# Side-chain changes in a minibinder against a mycobacterial anti-sigma factor

The target was an anti-sigma regulatory factor (Ser/Thr protein kinase) from Mycobacteriaceae.

Target sequence: MIDSMPPAEVANAERFERFGLDADAEAVARVRQDFAGWLKRFFDLDSVRCSDLVLAINEALANSAEFAYVLADSPGTIDIEATHLADEQKLIVFISDRGTWRTPQTDPAPRTRGRGIPLMETLSDDYAIEKSADGTRVRMEWHGVGRT

Starting binder, the first parent: EDYRVEIFRYVTELGGLTINILIVILRDEDDGEIEIFVYFLPDDINDIYRLIVDPKDKDEIEIELEDPFFDDDDELLRFIYDFIKEVVKEIR

Predicted starting complex, target first:
């Protein structure tokens, strides 16, 4: 198998990258599974810690898929990038979209009413969100993450 | 808008699967309303099952599955319902 190559996706001991994901539930589920596999392959995490990481990034991905492009004329995209800083034993994850998170203001209220933010903040060791005209970028950090 | 978050963690086994269960209780600091989410994370699949529980209606439990592509196990769903009914009793 030579040069009929798969797409340029990064998943090594230092980085995990997926850019231009469709902002839908199927793409979120696939990248979440890829991310979980990446964690298990490269890092010394127990089952509980791994579940916390996967759940936190799922909430960020779901927010972008469900709320970022509600008013957009066309489907949007999501980017995820994770970096492991081995010397600091730190895992940093960015999740980005180019939309504006909007919850529907209809009655009855939807199931997902922005509850992912408290969970992302609670399950990560450091959390930040940046909103601008260009989109939304979530940063989450976990500390004490060693390599296998 | 402001929430107090409580998280309870359980690990159990069902049908040979190790299952991480995360119970998230959100308390709205303005009106005291609570919402309960139960996340069900089987080890071997890395899937997330979310159950939304309305504590105001004890006979009504809503299940939201994050990954609906997988075949459901009726025994697993029954276990989830039974487990959540016990948890809801303890919270009330």
């Amino acid at each position: 198998m030579i040069d009929s190559m798969p797409p340029a996706e990064v998943a090594n001991a230092e980085r995990f990258e997926r850019f231009g994901l469709d902002a839908d539930a199927e793409a979120v589920a696939r990248v979440r599974q890829d991310f979980a596999g990446w964690l298990k392959r490269f890092f010394d995490l127990d089952s509980v810690r791994c579940s916390d990481l996967v759940l936190a990034i799922n909430e960020a991905l779901a927010n972008s898929a469900e709320f970022a492009y509600v008013l957009a004329d066309s489907p949007g995209t999501i980017d995820i990038e994770a970096t492991h800083l081995a010397d600091e034993q730190k895992l940093i994850v960015f999740i980005s979209d180019r939309g504006t998170w909007r919850t529907p203001q209809t009655d009855p209220a939807p199931r997902t009413r922005g509850r992912g933010i408290p969970l992302m903040e609670t399950l990560s060791d450091d959390y930040a969100i940046e909103k601008s005209a260009d989109g939304t970028r979530v940063r989450m950090e976990w500390h004490g993450v060693g390599r296998t | 808008e402001d929430y107090r978050v409580e998280i309870f963690r359980y690990v159990t086994e069902l049908g040979g699967l190790t299952i991480n269960i995360l119970i998230v209780i959100l308390r709205d600091e303005d009106d005291g309303e609570i919402e309960i989410f139960v996340y069900f994370l089987p080890d071997d699949i890395n899937d997330i099952y979310r159950l939304i529980v309305d504590p105001k209606d004890k006979d009504e439990i809503e299940i939201e599955l994050e990954d609906p592509f997988f075949d459901d196990d009726d025994e697993l769903l029954r276990f989830i319902y039974d487990f959540i009914k016990e948890v809801v009793k303890e919270i009330r």

All structures and binding outcomes described here were computed, not measured.

Trial 1. The predicted consequence of Phe37Glu was essentially preserved binding. In the binder's third strand, Phe37 had packed against target Arg115, whereas glutamate only grazed it and formed no salt bridge. The aromatic ring therefore seemed dispensable. The parent was retained.

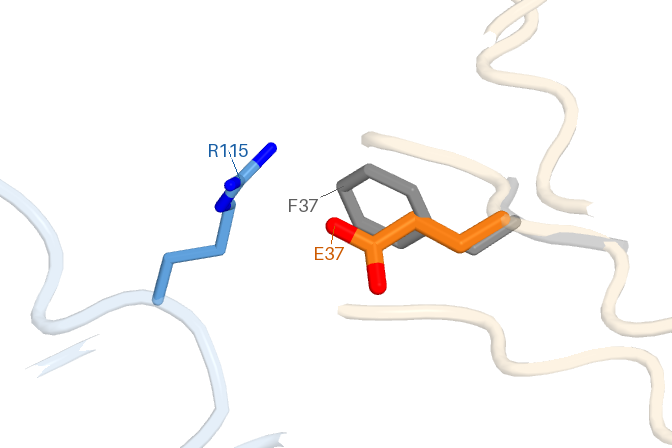
Phe37Glu beside target Arg115, with the old side chain gray, the new one orange and target residues blue. In every panel, a dashed line is a polar contact in that particular model; the text counts only contacts that most of the models share.

Trial 2. The Phe70Tyr variant was compared with the parent, and its predicted binding was judged about equivalent. Neither ring at this loop position made lasting contact with the target, so the added hydroxyl had little apparent opportunity to help. The change was not kept.

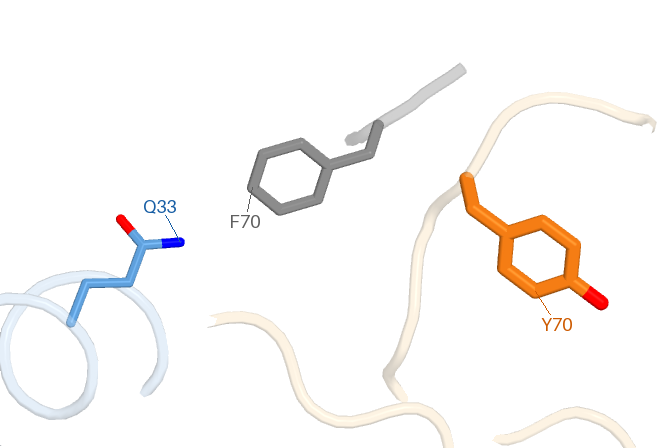
Phe70Tyr, shown with target Gln33.

Trial 3. Arg9Ile/Phe37Glu weakened the predicted interaction, and the variant could not be placed reliably on the target. Arg9, in the first strand, had packed against target Val48 and formed a salt bridge with target Asp52, which isoleucine cannot do. Since Phe37Glu alone had been tolerated, losing Arg9 was the likelier cause. The parent stood.

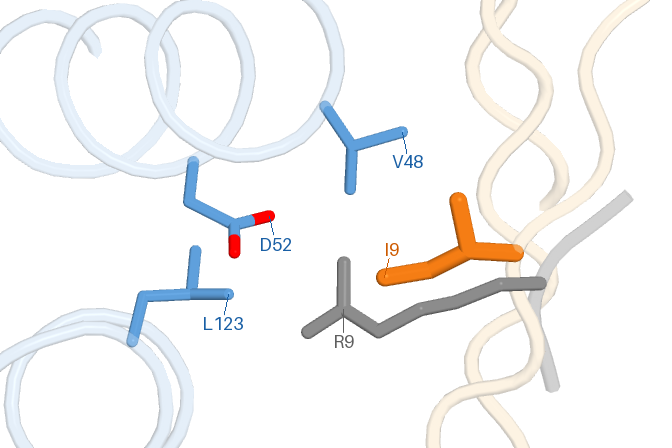
Arg9Ile, shown with target Val48, Asp52 and Leu123.

Trial 4. For Leu41His/Arg50Tyr/Phe69Tyr, the computed verdict was strongly detrimental, with no dependable bound arrangement. In the parent, Leu41 of the third strand had brushed target Ser51, Arg50 of the fourth had rested on target Thr112, and loop residue Phe69 had made no steady contact. These modest contacts did not explain so large a loss or single out a cause. All three changes were discarded.

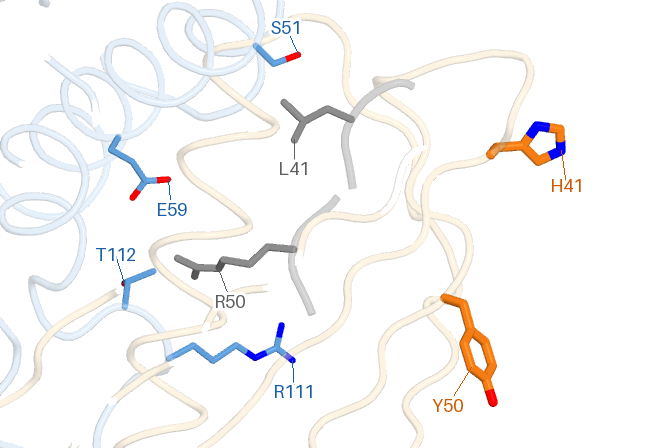
Leu41His and Arg50Tyr overlaid on the parent's pose, with target Ser51, Glu59, Arg111 and Thr112.

Trial 5. The binder was changed by Asp43Val, and predicted binding was enhanced. This loop residue kept its backbone hydrogen bond to target Lys40 but exchanged a hydrogen bond to target Ser47 for packing against it. Binder Asn20 gained a hydrogen bond to the backbone of Ser47, and binder Leu41 packed against target Ser51. Removing a charge that is costly to shield from water may have let this region settle more closely. The variant became the parent.

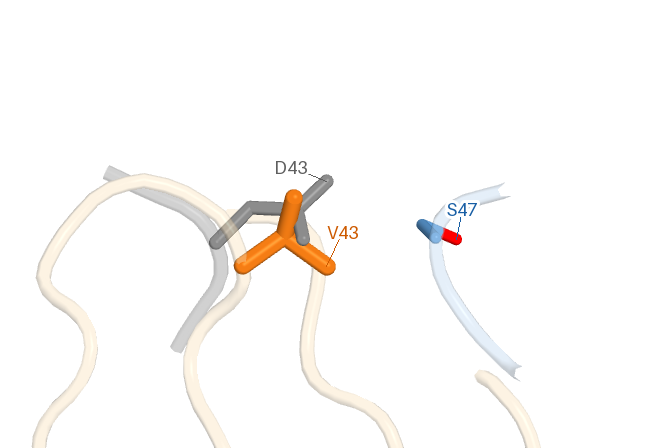
Asp43Val beside target Ser47.

Trial 6. Bearing Arg9Ser/Val24Ile, the binder was predicted to bind less strongly, and its position became uncertain. Serine could not reproduce the salt bridge from Arg9 to target Asp52, while isoleucine added bulk where Val24, in the second strand, had packed against target Leu119. The result again suggested a need for a partner to Asp52, although crowding could also have contributed. Neither change was kept.

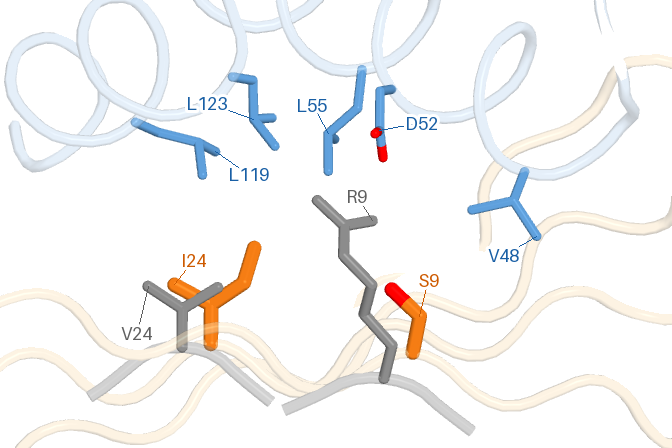
Arg9Ser and Val24Ile, shown with target Val48, Asp52, Leu55, Leu119 and Leu123.

Trial 7. The predicted consequence of Leu22Asn/Leu26Thr/Tyr39Phe was greatly weakened binding, and no credible complex emerged. In the second strand, Leu22 had packed against target Leu123 and Leu26 had lightly touched target Pro118. Tyr39, in the third, had lain against target Leu55 and Leu119. The variant shortened or reduced the hydrophobic surface of both leucines and removed a hydroxyl, and these effects could not be separated. The parent was retained.

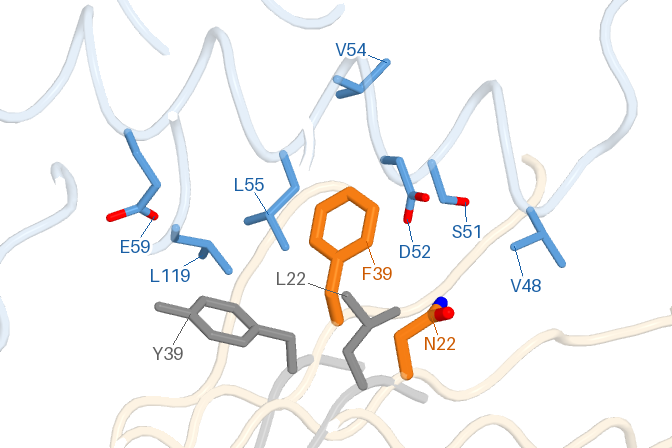
Leu22Asn and Tyr39Phe overlaid on the parent's pose, with target residues including Ser51, Asp52, Leu55 and Leu119.

Trial 8. The Gly15Glu/Leu22Lys variant was judged far better than the parent in predicted binding. Loop position 15 had no steady target contact before or after. Where Leu22 had packed against target Leu123, Lys22 lay along target Ser51, Asp52 and Leu55, formed a salt bridge with Asp52, and hydrogen-bonded to Ser51 and the backbone of target Val48. The binder shifted, bringing its Val5 onto target Pro118 and its Ile7 onto Leu123, while its Val43 stopped packing against target Ser47.

Lysine combines a hydrocarbon stem with a charged tip, which suits a site where a leucine adjoins polar and acidic groups. It probably supplied the gain, although it was not tested alone. Both changes entered the new parent.

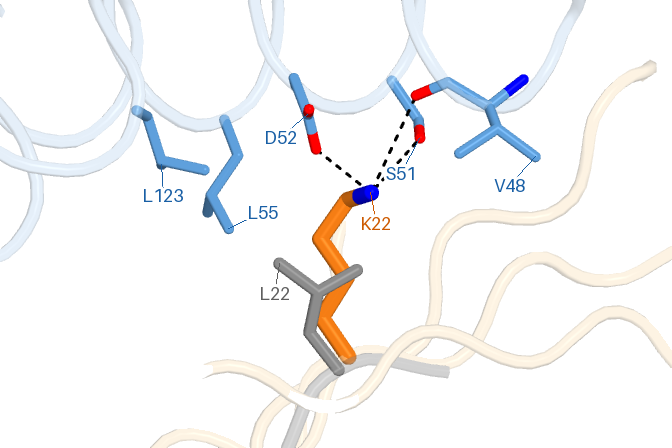
Leu22Lys, shown with target Val48, Ser51, Asp52, Leu55 and Leu123.

Trial 9. Leu26Tyr/Val43Thr left the predicted interaction about as strong as before. Leu26 had packed against target Pro118, whereas tyrosine lay against target Arg115 and hydrogen-bonded to its backbone. Thr43 preserved the backbone hydrogen bond to target Lys40. As the binder shifted, its Tyr3 also engaged Arg115, but its Asn46 and Asp47 lost hydrogen bonds to target Lys40 and Gln33, respectively. Gains and losses may have cancelled, and the parent stood.

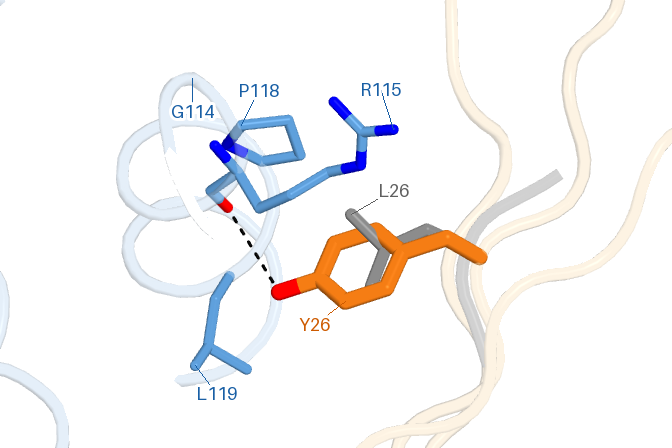
Leu26Tyr, shown with target Gly114, Arg115, Pro118 and Leu119.

Trial 10. For Tyr39Phe alone, the computed verdict was strongly detrimental, and the binder could no longer be positioned with confidence. Phenylalanine retained the ring that had packed against target Leu55 and Leu119, so those contacts did not explain the loss. The missing hydroxyl evidently mattered, although its role was unresolved, and it may also have contributed to the result of trial 7. Tyr39 was retained.

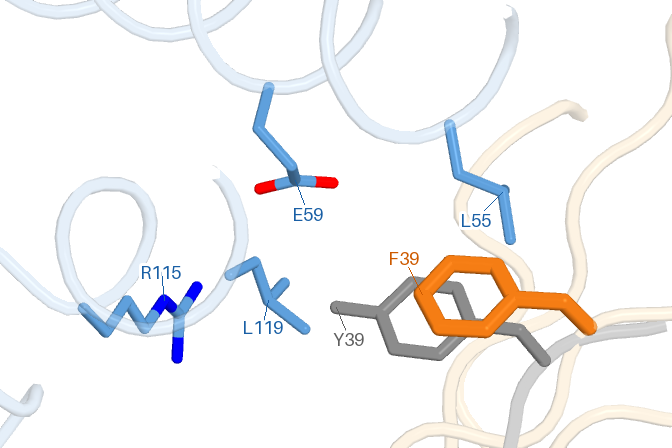
Tyr39Phe, shown with target Leu55, Glu59, Arg115 and Leu119.

Trial 11. The binder was changed by Arg9Gln/Ile52Thr, with little net effect on predicted binding. In a shifted pose, Gln9 still packed against target Val48 but lacked the salt bridge to target Asp52. Binder position 52, in the fourth strand, made no steady contact with either side chain. Unlike in trials 3 and 6, binder Lys22 was now available to pair with Asp52, which may have made Arg9 less important. Glutamine may also have been a better substitute than isoleucine or serine. The parent was unchanged.

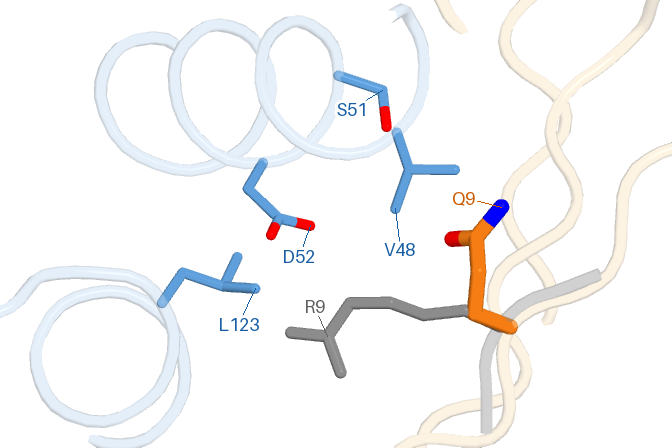
Arg9Gln, shown with target Val48, Ser51, Asp52 and Leu123.

Trial 12. Bearing Glu35Ala, the binder was predicted to bind with about the same strength. Glu35, in the third strand, had no stable target contact in this parent, and alanine only skimmed target Arg111. The pose shifted and binder Tyr3 packed against target Arg115. The acidic side chain appeared to contribute little here, and the change was not adopted.

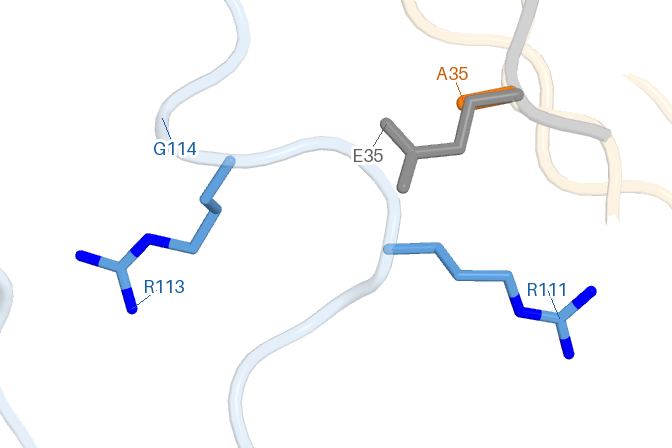
Glu35Ala, shown with target Arg111, Arg113 and Gly114.

Trial 13. The predicted consequence of Ile7His/Glu64Asp was much weaker binding, with no reliable placement. Ile7, in the first strand, had packed against target Thr122 and Leu123, while Glu64, in the fifth, had no steady contact. A polar imidazole ring was probably a poor match for that largely nonpolar helical surface, although an indirect effect of Glu64Asp could not be excluded. Both changes were discarded.

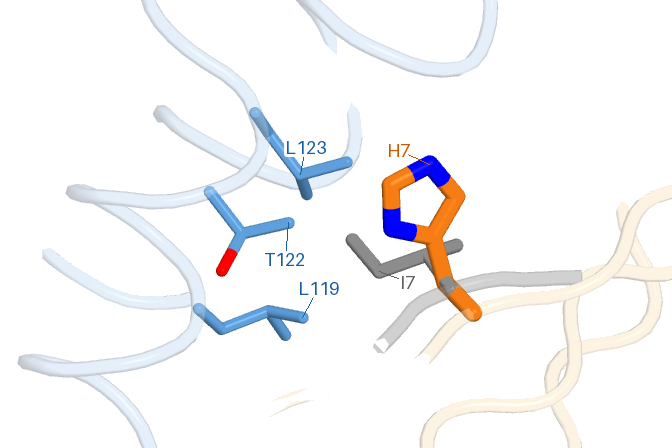
Ile7His, shown with target Leu119, Thr122 and Leu123.

Trial 14. The Lys22Arg/Leu26His/Glu35Asp variant was judged far worse in predicted binding. Arg22 kept the salt bridge to target Asp52, the hydrogen bond to the backbone of target Val48 and the packing on target Leu55. However, it lost the hydrogen bond to target Ser51 and the packing on Ser51 and Asp52. In the shifted complex, His26 met target Arg115 instead of Pro118, and Asp35 gained salt bridges to target Arg111 and Arg115.

Extra ion pairs thus did not ensure improvement. The broad tip of arginine may have fitted less snugly than that of lysine, but no change was isolated. The parent stood.

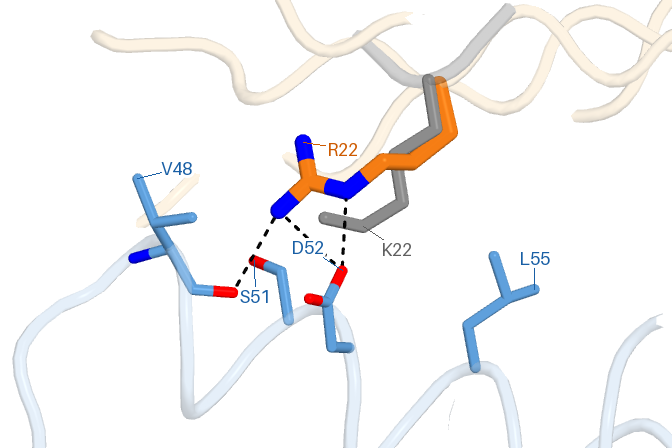
Lys22Arg, shown with target Val48, Ser51, Asp52 and Leu55.

Trial 15. Glu35His/Asn46Ala greatly weakened the predicted interaction and left the binding geometry uncertain. Loop residue Asn46 had made a backbone hydrogen bond to target Arg32, packed against target Gln33 and hydrogen-bonded to target Lys40. Alanine removed the amide that may have secured this loop. Glu35 had lacked steady contacts and tolerated alanine, so Asn46Ala was the stronger suspect, though histidine could have caused its own difficulty. Neither change was kept.

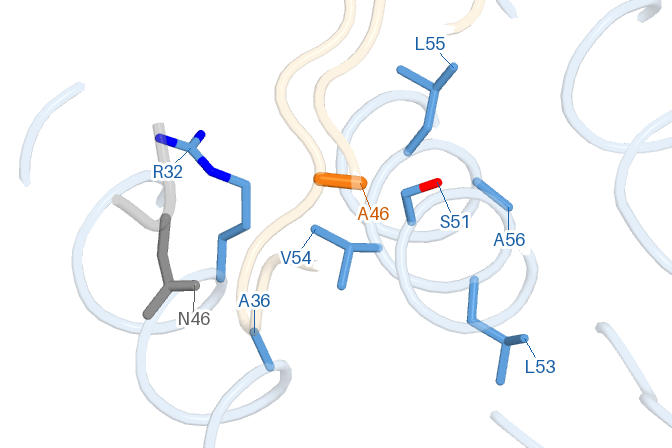
Asn46Ala overlaid on the parent's pose, with target residues including Arg32, Ala36 and Leu55.

Trial 16. For Glu1Ser/Leu26Phe/Phe37Glu, the computed verdict was beneficial. The terminal residue made no steady contact in either form. Phe26 exchanged leucine's contact with target Pro118 for packing against target Arg115 and Leu119, while Glu37 only grazed the Arg115 on which Phe37 had rested. Binder Tyr3, Glu35 and Ile52 gained packing on target Arg115, Arg111 and Thr112, respectively.

An aromatic face can lie against both arginine and leucine, and Phe37Glu had been neutral in the starting binder. Phe26 was therefore a plausible source of the gain, although it was not isolated. All three changes were carried forward.

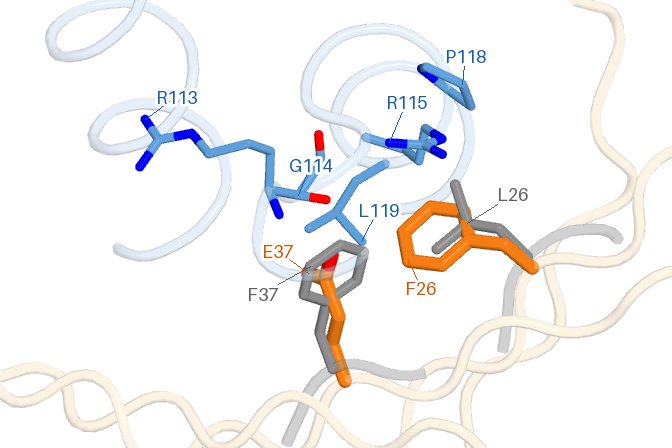
Leu26Phe and Phe37Glu, shown with target Arg113, Gly114, Arg115, Pro118 and Leu119.

The best design overall carried Glu1Ser/Gly15Glu/Leu22Lys/Leu26Phe/Phe37Glu/Asp43Val. It had a confidently modelled interface and was predicted to bind far better than the starting binder.

Final sequence: SDYRVEIFRYVTELEGLTINIKIVIFRDEDDGEIEIEVYFLPVDINDIYRLIVDPKDKDEIEIELEDPFFDDDDELLRFIYDFIKEVVKEIR

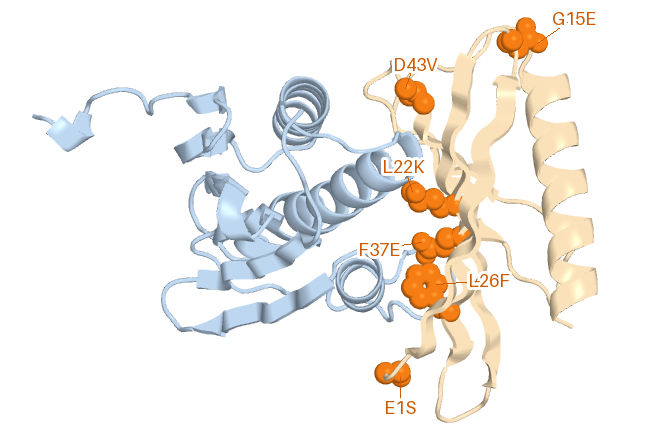
The final complex, with the target pale blue, the binder pale orange and side chains that differ from the start shown as orange spheres.

The predictions favored a binder that paired with target Asp52 while covering the nearby nonpolar surface. Lysine at binder position 22 did both, supported by Arg9. Binder Val5, Ile7 and Val24 supplied nonpolar packing across target Pro118, Leu119, Thr122 and Leu123. Position 39 required tyrosine rather than phenylalanine against target Leu55 and Leu119, and the aromatic rings of binder Tyr3 and Phe26 suited target Arg115. In the binder's loop, the predictions favored an uncharged residue at 43 near target Lys40 and Ser47, and retention of Asn46 beside target Arg32 and Gln33.

The clearest change to avoid was removal of the Tyr39 hydroxyl. Evidence from combined changes also argued against histidine at binder position 7, arginine at 22, alanine at 46, and leaving target Asp52 without a positive partner. Acidic side chains at binder positions 35 and 37 brought no clear predicted benefit of their own, despite the target's neighbouring arginines.